The target is MPN domain-containing protein.

Target sequence: MIHTQPGLNEIFAHAEEAYPEEACGVVIGKPGDPSTNIIRRCANLANQYQQDDPIRYPRDARTAYIMDPKDLLRIQSEADAKGLEFVVIYHSHPDHEAYFSETDRDLALFDGEPLWPQMHYLVVSVKNGKVLYFKAFRWDAIKKEFAEEPSAVF

Starting nanobody, numbered sequentially along the chain: QVQLQESGGGLVQPGGSLRLSCAASGFPFSRYLMNWVRQAPEKGLEWVSAIDHDGEDFYYKDSVKGRFTVSRDNAKNTLYLQMNSLKPEDAAQYYCAKIPWGSAEGKNYRGQGTQVTVSS

The two are predicted to dock like this:
């Protein structure tokens, strides 16, 4: 189990508040103990990066995200101070389905090996400003592929 | 194309020091958060340290705090890791990495790494 209902509700509120842009953030906690989970929103800098360099960053926040590095470093420092780890990374898909894209796979892999093999990747589908559903994915070390996690576990 | 080349690894006794360097090219280095990751045999990658684009914000894994110092020289496109008071558990292949943390970049990059060996 990688979430609590209050934690999911906070992620869903973020996704709806960001609509029609992608929301992104992390959950810090002790692996296997979702009662320790703390949801931390990250600013999505995709619009700023696109405006600054549209050739390198052609997509805006409606279809892409870049977590603000200042948020990421602050949240990592908080996790270490509390004896917690990153356990979930989440983002939303405005007006699209919840799927784990080739880009999501490339970001999760480092030369074909998972950068964080215990990380859960949460994707939230938001349509017309409302969360419809979500899916979670993680690395299957036996099959060497990302697999959707059962909803009862998440 | 993105290129990252690590150097400065080697064999050192416990308590010794090494300074790792990473030469970067093929991207505007001074705009990106840069990372040190390491991998010991039969283990996954471990995020050791990170430094924001302007060198003002840092991350250190707790096990290296006070012993390791990350820095960068944006004029030379070079990332550094000063490693002091080395322990056997620090032995690993060390990689300089560009990790975008978002779908807008598309993938992670690292160099070939430099080996750090700590033996008594």
């Amino acid at each position: 189990m990688i979430h609590t209902q209050p934690g999911l509700n906070e992620i869903f509120a973020h996704a709806e508040e960001a609509y029609p842009e992608e929301a992104c953030g992390v959950v810090i906690g002790k692996p296997g103990d979702p009662s320790t989970n703390i949801i931390r929103r990250c600013a999505n800098l995709a619009n700023q990066y696109q405006q600054d360099d549209p050739i390198r960053y052609p997509r805006d926040a409606r279809t892409a995200y870049i977590m603000d590095p200042k948020d990421l470093l602050r949240i990592q420092s908080e996790a270490d101070a509390k004896g917690l780890e990153f356990v979930v990374i989440y983002h939303s898909h405005p007006d699209h389905e919840a799927y784990f894209s080739e880009t999501d796979r490339d970001l999760a892999l480092f030369d074909g090996e998972p950068l964080w093999p215990q990380m859960h990747y949460l994707v939230v589908s938001v349509k017309n400003g409302k969360v419809l559903y979500f899916k979670a994915f993680r690395w299957d070390a036996i099959k060497k592929e990302f697999a959707e996690e059962p909803s009862a576990v998440f | 194309q993105v290129q990252l080349q690590e150097s400065g690894g080697g064999l050192v006794q416990p308590g010794g020091s090494l300074r790792l360097s990473c030469a970067a090219s093929g991207f505007p280095f001074s705009r990106y958060l840069m990372n040190w990751v390491r991998q010991a045999p039969e283990k996954g990658l471990e995020w050791v340290s990170a430094i924001d684009h302007d060198g003002e914000d840092f991350y250190y894994k707790d096990s290296v705090k006070g012993r390791f110092t990350v820095s960068r020289d944006n004029a030379k496109n070079t990332l550094y890791l000063q490693m002091n008071s080395l322990k056997p558990e620090d032995a690993a292949q060390y990689y300089c990495a560009k990790i975008p943390w978002g779908s807008a970049e598309g993938k992670n990059y690292r160099g070939q790494g430099t080996q750090v060996t700590v033996s008594s």

All structures and binding effects here are computational predictions, not experimental measurements.

## Mutant 1: P28A

Pro28, in the nanobody's CDR1, rests against target Arg56. With alanine there, predicted binding is essentially unchanged. Ala28 has no stable partner, so the proline contact seems to contribute little. The starting design remains the reference.

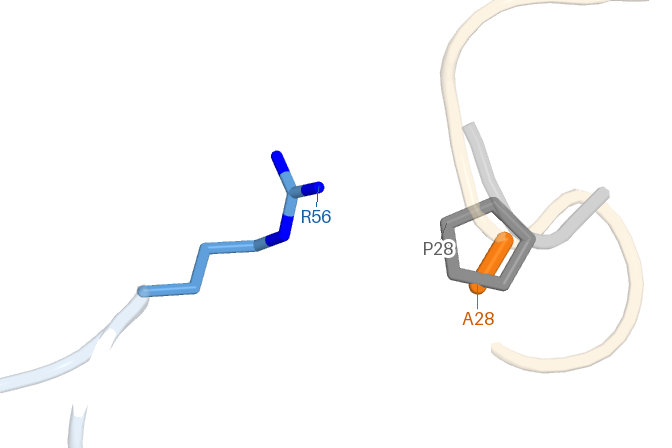
P28A beside target Arg56, with the old side chain gray, the new one orange and target residues blue. Throughout, dashed lines are the polar contacts of just the one model drawn; only those that persist from model to model count as bonds in the text.

## Mutant 2: R31Y/D57V/F58T

Binder Arg31 grazes target Tyr49, Asp52 and Asp53. In CDR2, Asp57 forms a salt bridge with target Lys70, and Phe58 skims Leu73 and Ser77. Predicted affinity increases, and this mutant becomes the reference.

Tyr31 lies against target Asp53 and Tyr57, with a backbone hydrogen bond to Tyr49. Val57 meets target Lys70, Leu73 and Arg74, binder Trp47 and Ala50 also reach Leu73, and binder Glu56 pairs with Lys70. Better burial of the leucine is a plausible cause, though this mutant cannot separate the substitutions.

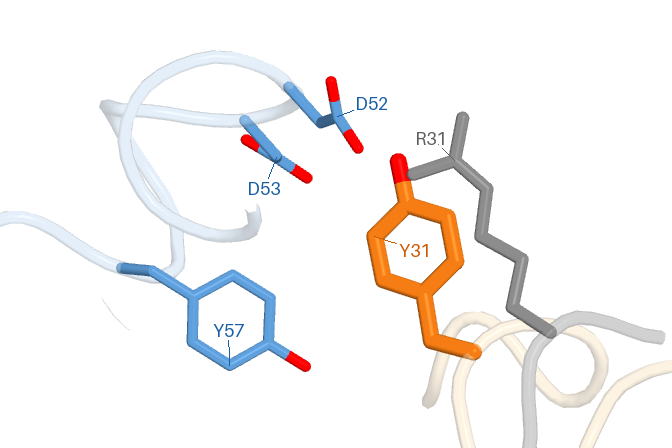
R31Y with target Asp52, Asp53 and Tyr57.

## Mutant 3: L33Y/D54S/Y109W

Binder Leu33 sits against target Pro69 and Leu73, Asp54 pairs with target Lys70, and Tyr109 brushes target Phe110. Computed binding goes down sharply. The mutant cannot be placed reliably on the target, so crowding by Tyr33 and loss of the salt bridge are only possible explanations.

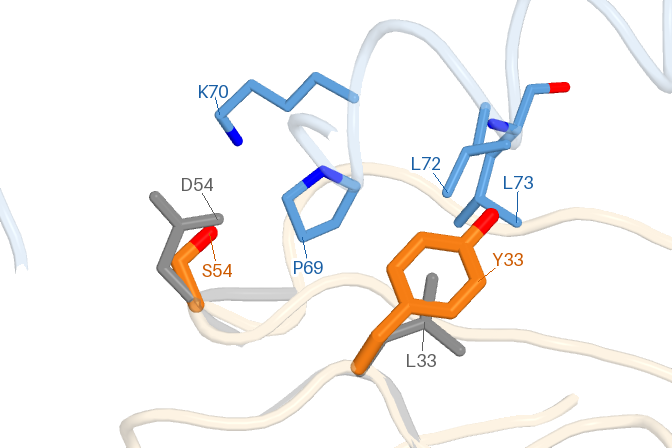
L33Y/D54S laid onto the reference pose, near target Pro69, Lys70 and Leu73.

## Mutant 4: H53Y/Y59H

In CDR2, His53 lightly touches target Pro69 and Lys70, while Tyr59 lies along target Leu73, Gln76 and Asp80, hydrogen-bonding to the aspartate. The pair is predicted to impair binding.

Tyr53 contacts Pro69 and Lys70 more fully, and His59 keeps the hydrogen bond. However, binder residues 47, 50 and 59 all lose Leu73, and uncovering this hydrophobic helix residue may be the cost.

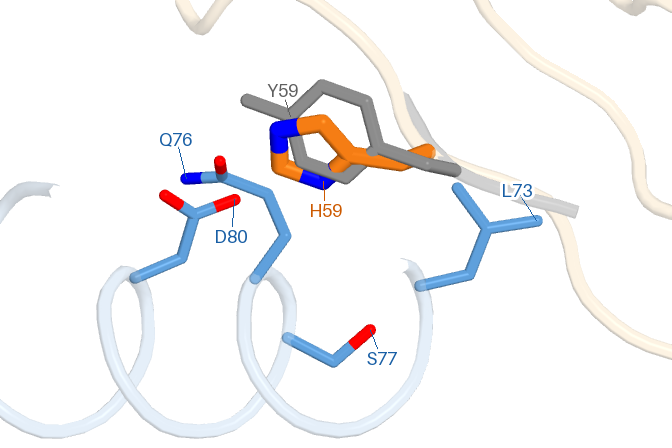
Y59H with target Leu73, Gln76 and Asp80.

## Mutant 5: L33P/D54N/N108E

Binder Leu33 covers target Pro69 and Leu73, and Asp54 pairs with target Lys70. In CDR3, Asn108 hydrogen-bonds to the target backbone at Asp106, Leu107 and Leu109 and touches Phe110. Predicted binding is greatly reduced, and no trustworthy pose emerges. Proline might distort CDR1, Asn54 lacks the charge for a salt bridge, and glutamate cannot donate hydrogen bonds as asparagine does.

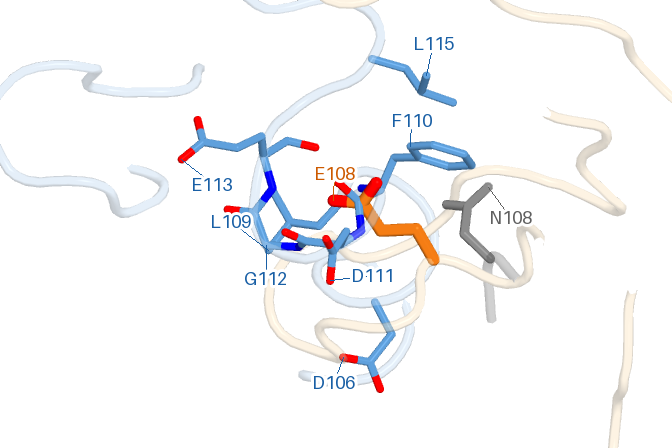
N108E laid onto the reference pose, near target Asp106, Leu109 and Phe110.

## Mutant 6: S103T/A104G

Both CDR3 residues make backbone hydrogen bonds with target Tyr65; Ser103 also bonds to target Arg59, and Ala104 touches target Ile66. Computed binding stays about level.

The new threonine reaches the target's Thr103 and Leu107, while Gly104 gives up Ile66. The backbone bonds survive, which probably explains the tolerance.

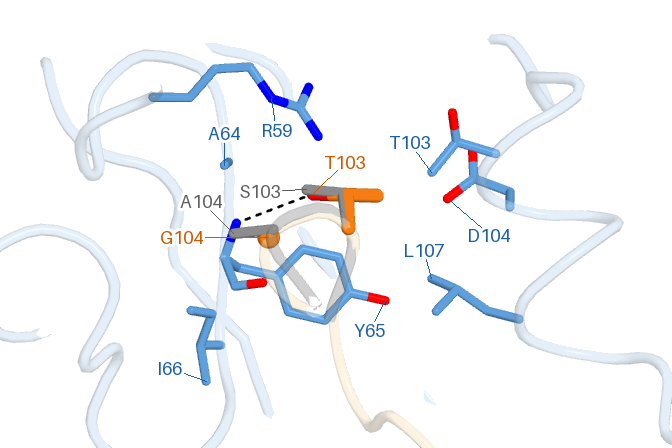
S103T/A104G with target Arg59, Tyr65 and Ile66.

## Mutant 7: G102V

Gly102 in CDR3 makes only glancing contact with target Tyr65, Ile66 and Leu107. Predicted affinity decreases steeply with valine.

Val102 touches Tyr65, but its neighbors lose backbone hydrogen bonds: Trp101 to target Met67, and Ser103 to target Arg59. The loop likely needs glycine's small size or conformational freedom to seat properly.

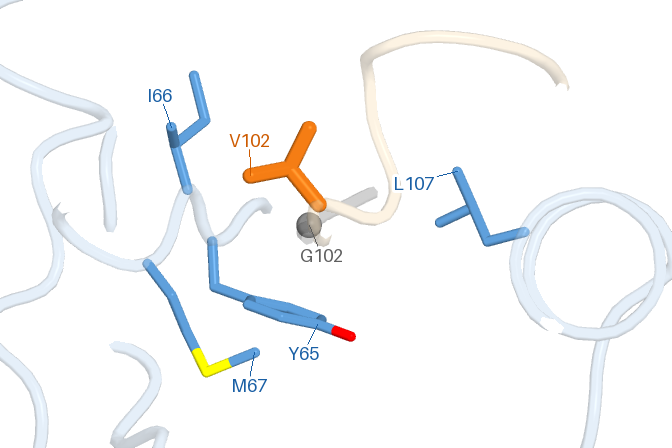
G102V among target Tyr65, Ile66, Met67 and Leu107.

## Mutant 8: P28N/Y31R/N108S

Binder Pro28 touches target Arg56, Tyr31 engages target Tyr49, Asp53 and Tyr57, and Asn108 bonds to the target backbone around Leu107. Together the substitutions leave predicted binding much the same.

Asn28 finds no lasting contact, Arg31 forms a salt bridge with target Asp52, and Ser108 retains target Leu109 and Phe110. Tolerance of the returning arginine suggests that Tyr31 was not the main gain in mutant 2.

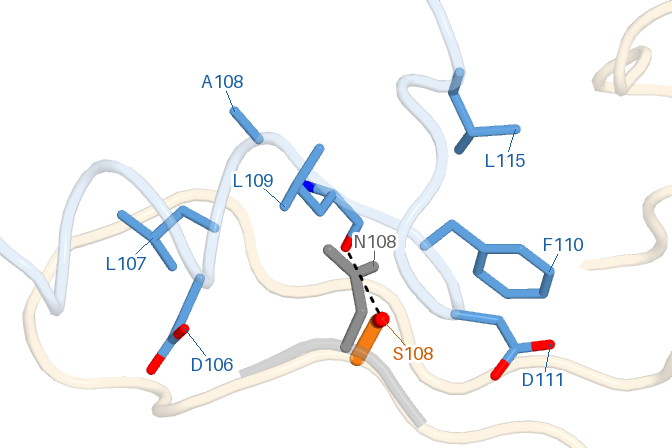
N108S with target Asp106, Leu107, Leu109 and Phe110.

## Mutant 9: H53Q

Binder His53 only just reaches target Pro69 and Lys70. Glutamine is predicted to improve binding and is carried into the reference.

Gln53 settles against Pro69. Its flexible side chain may fit the start of this helix better than a rigid ring, although the contacts change little.

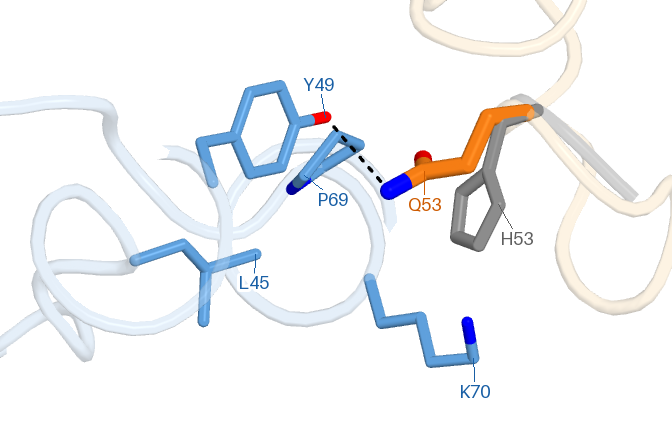
H53Q with target Tyr49, Pro69 and Lys70.

## Mutant 10: S30G/P100G/N108T

Binder Ser30 has no regular partner, Pro100 leans on target Leu107, and Asn108 bonds to the nearby target backbone. Predicted affinity hardly moves.

Gly30 remains free, Gly100 nearly loses Leu107, and Thr108 keeps only target Phe110. The asparagine's hydrogen bonds appear dispensable, unless new packing between binder Tyr31 and target Tyr49 compensates.

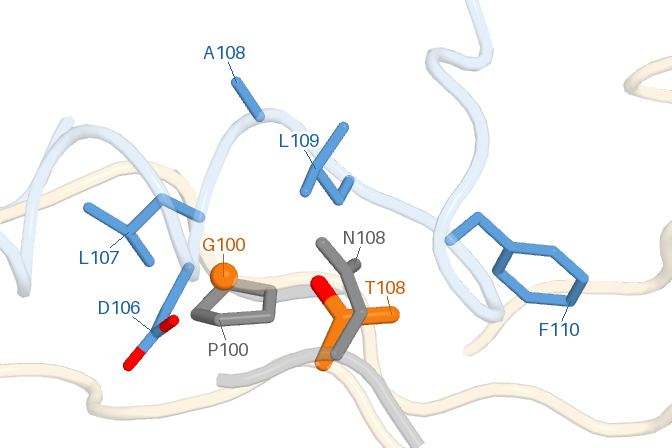
P100G/N108T with target Leu107, Leu109 and Phe110.

## Mutant 11: Y59N/N108R/Y109R

Binder Tyr59 spans the target helix from Leu73 to Asp80, Asn108 holds the loop bearing target Phe110, and Tyr109 grazes that phenylalanine. Computed binding goes down.

Asn59 hydrogen-bonds to target Leu73, Gln76 and Ser77, Arg108 still holds the loop, and Arg109 stays peripheral. Binder Trp47 and Ala50 lose Leu73, suggesting that added polar bonds do not replace hydrophobic cover, though the arginines may share responsibility.

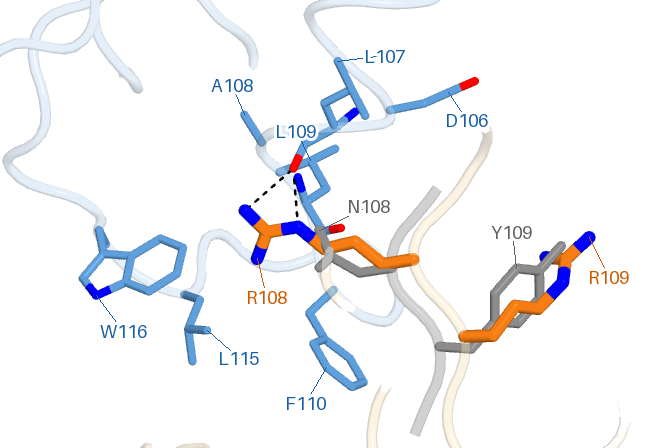
N108R/Y109R with target Leu107, Leu109 and Phe110.

## Mutant 12: V57W/N108L

Binder Val57 contacts target Lys70, Leu73 and Arg74, while Asn108 bonds to the backbone preceding target Phe110. There is no appreciable change in predicted binding.

Trp57 keeps valine's partners and adds target Ser77, but binder Tyr59 loses target Leu73 and Asp80, so gains and losses may cancel. Leu108 touches only Phe110, again suggesting that hydrogen bonds there are optional.

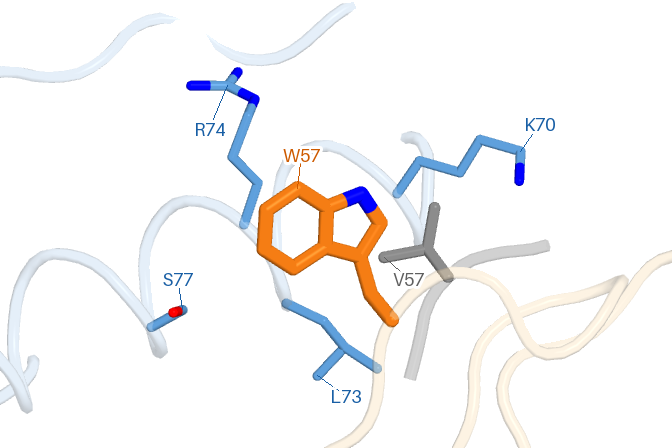
V57W with target Lys70, Leu73, Arg74 and Ser77.

## Mutant 13: Q53W/Y59P

Binder Gln53 rests on target Pro69, and Tyr59 runs along the helix to target Asp80. This combination is predicted to impair binding severely.

Trp53 touches Pro69 and Lys70, while Pro59 keeps target Leu73 and Gln76 but loses Ser77 and Asp80. CDR1 also sheds contacts with target Tyr49, Arg56 and Tyr57, so either substitution may be shifting the whole nanobody.

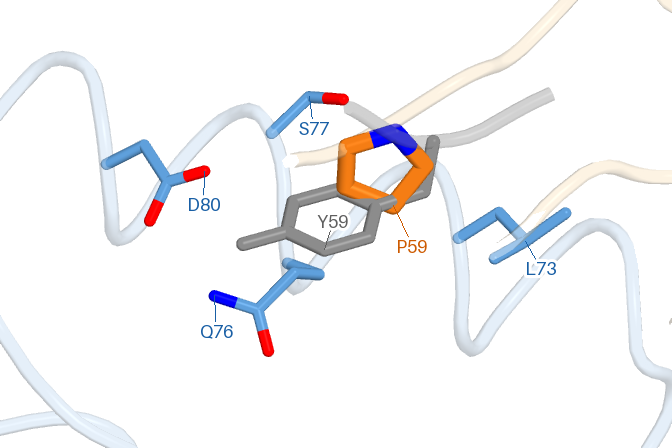
Y59P with target Leu73, Gln76, Ser77 and Asp80.

## Mutant 14: A104L

Binder Ala104 touches target Ile66 and pairs its backbone with target Tyr65. With leucine, predicted affinity is about the same.

Leu104 keeps both interactions and adds target Ala46, Tyr49, Tyr57 and Arg59. There is evidently room, but lost contacts at binder Pro100 and Glu105 may offset the extra packing.

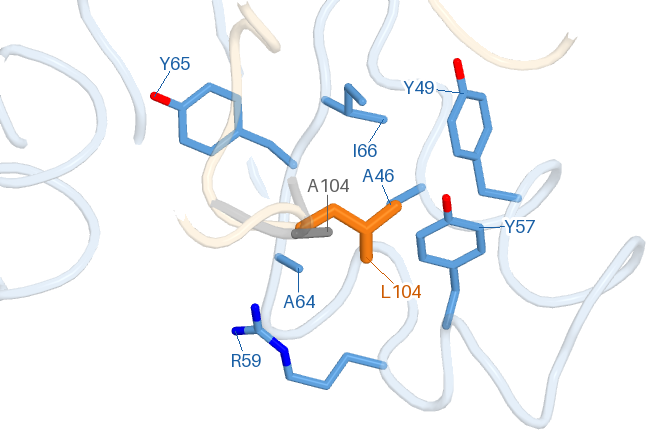
A104L with target Ala46, Tyr49, Tyr57, Arg59 and Ile66.

## Mutant 15: Y31L/G102Q/S103T

Binder Tyr31 engages target Tyr49, Asp53 and Tyr57; Gly102 skims target Tyr65, Ile66 and Leu107; and Ser103 bonds to target Arg59 and Tyr65. Predicted binding is reduced.

Leu31 and the new threonine preserve their predecessors' hydrogen bonds. Gln102 meets Ile66, but binder Ala104 loses its backbone bond to Tyr65. Given mutant 7, replacing the glycine is the likeliest cause.

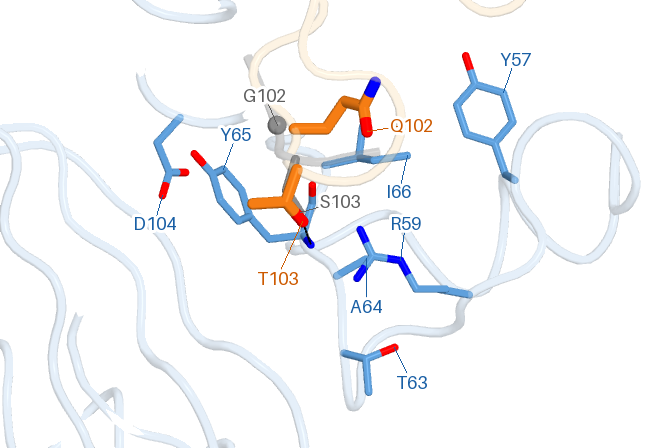
G102Q/S103T with target Arg59, Tyr65 and Ile66.

## Mutant 16: Y59E/W101P

Binder Tyr59 covers the target helix and bonds to Asp80, while Trp101 nestles among target Met67, Leu72, Phe86, Ile89 and Trp116. Computed binding goes down by a large margin.

Pro101 keeps the backbone bond to Met67 but cannot reach Phe86, Ile89 or Trp116. Glu59 places a negative charge near Asp80. Both the vacated hydrophobic pocket and the repulsion probably contribute.

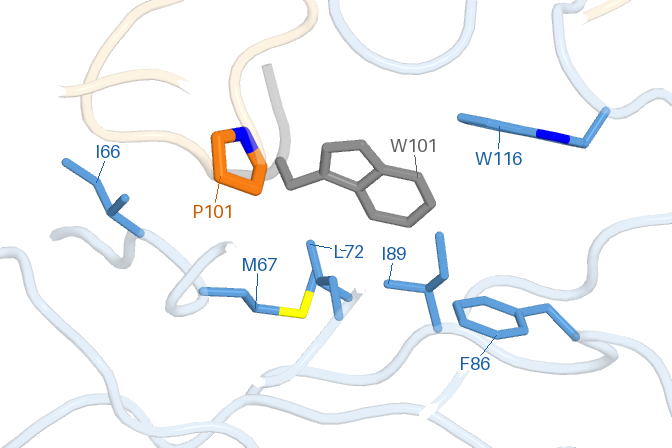
W101P with target Met67, Leu72, Phe86, Ile89 and Trp116.

## Mutant 17: V57D

Binder Val57, lying against target Lys70, Leu73 and Arg74, returns to aspartate. Predicted affinity decreases.

Asp57 regains the Lys70 salt bridge and still touches Leu73, but binder Trp47, Ala50 and Tyr59 all lose that leucine. This single reversal supports a role for valine in mutant 2, probably through completing a nonpolar cluster.

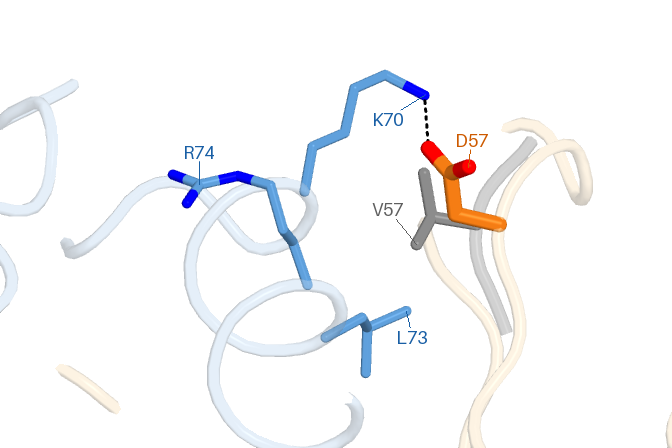
V57D with target Lys70, Leu73 and Arg74.

## Mutant 18: Y32A/E105D

Binder Tyr32 hydrogen-bonds to target Tyr57, and Glu105 touches target Ile66. Predicted binding is improved, making this the reference.

Ala32 has no persistent contact, and Asp105 keeps Ile66. Binder Pro28 now reaches target Tyr57, and Tyr31 gains packing against target Tyr49 and Asp52. Removing the ring may let CDR1 settle closer, but neither substitution is tested alone.

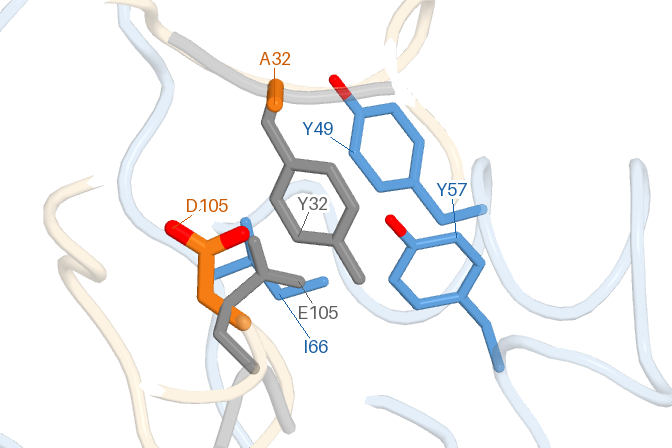
Y32A/E105D with target Tyr49, Tyr57 and Ile66.

## What the target wants from a binder

Mutant 18 is the best design overall. It carries R31Y/Y32A/H53Q/D57V/F58T/E105D, and its predicted binding is greatly improved over the start.

Final sequence: QVQLQESGGGLVQPGGSLRLSCAASGFPFSYALMNWVRQAPEKGLEWVSAIDQDGEVTYYKDSVKGRFTVSRDNAKNTLYLQMNSLKPEDAAQYYCAKIPWGSADGKNYRGQGTQVTVSS

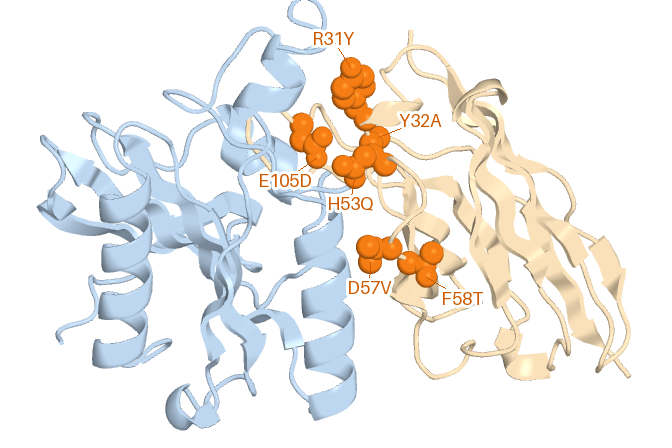
The final complex, with the target pale blue, the binder pale orange and side chains that differ from the start as orange spheres.

In CDR3, the predictions favor a large aromatic, Trp101, in the pocket around target Phe86, Ile89 and Trp116. They also favor glycine at binder position 102, with the flanking backbone bonded to target Met67 and Tyr65. Binder positions 103, 104 and 108 accept some variety.

Along the target helix, they favor nonpolar cover of Leu73 by binder Leu33, Trp47, Ala50, Tyr59 and a hydrophobic residue at 57. Glutamine at 53 suits target Pro69, while binder Asp52 and Asp54 balance target Lys70. A small residue at binder position 32 is favored, at least alongside Asp105.

The predictions argue against a side chain at 102 and against trading Val57 for a salt bridge. Every mutant replacing binder Leu33, Asp54, Tyr59 or Trp101 also has lower predicted affinity, although always alongside other substitutions, so these residues are best retained.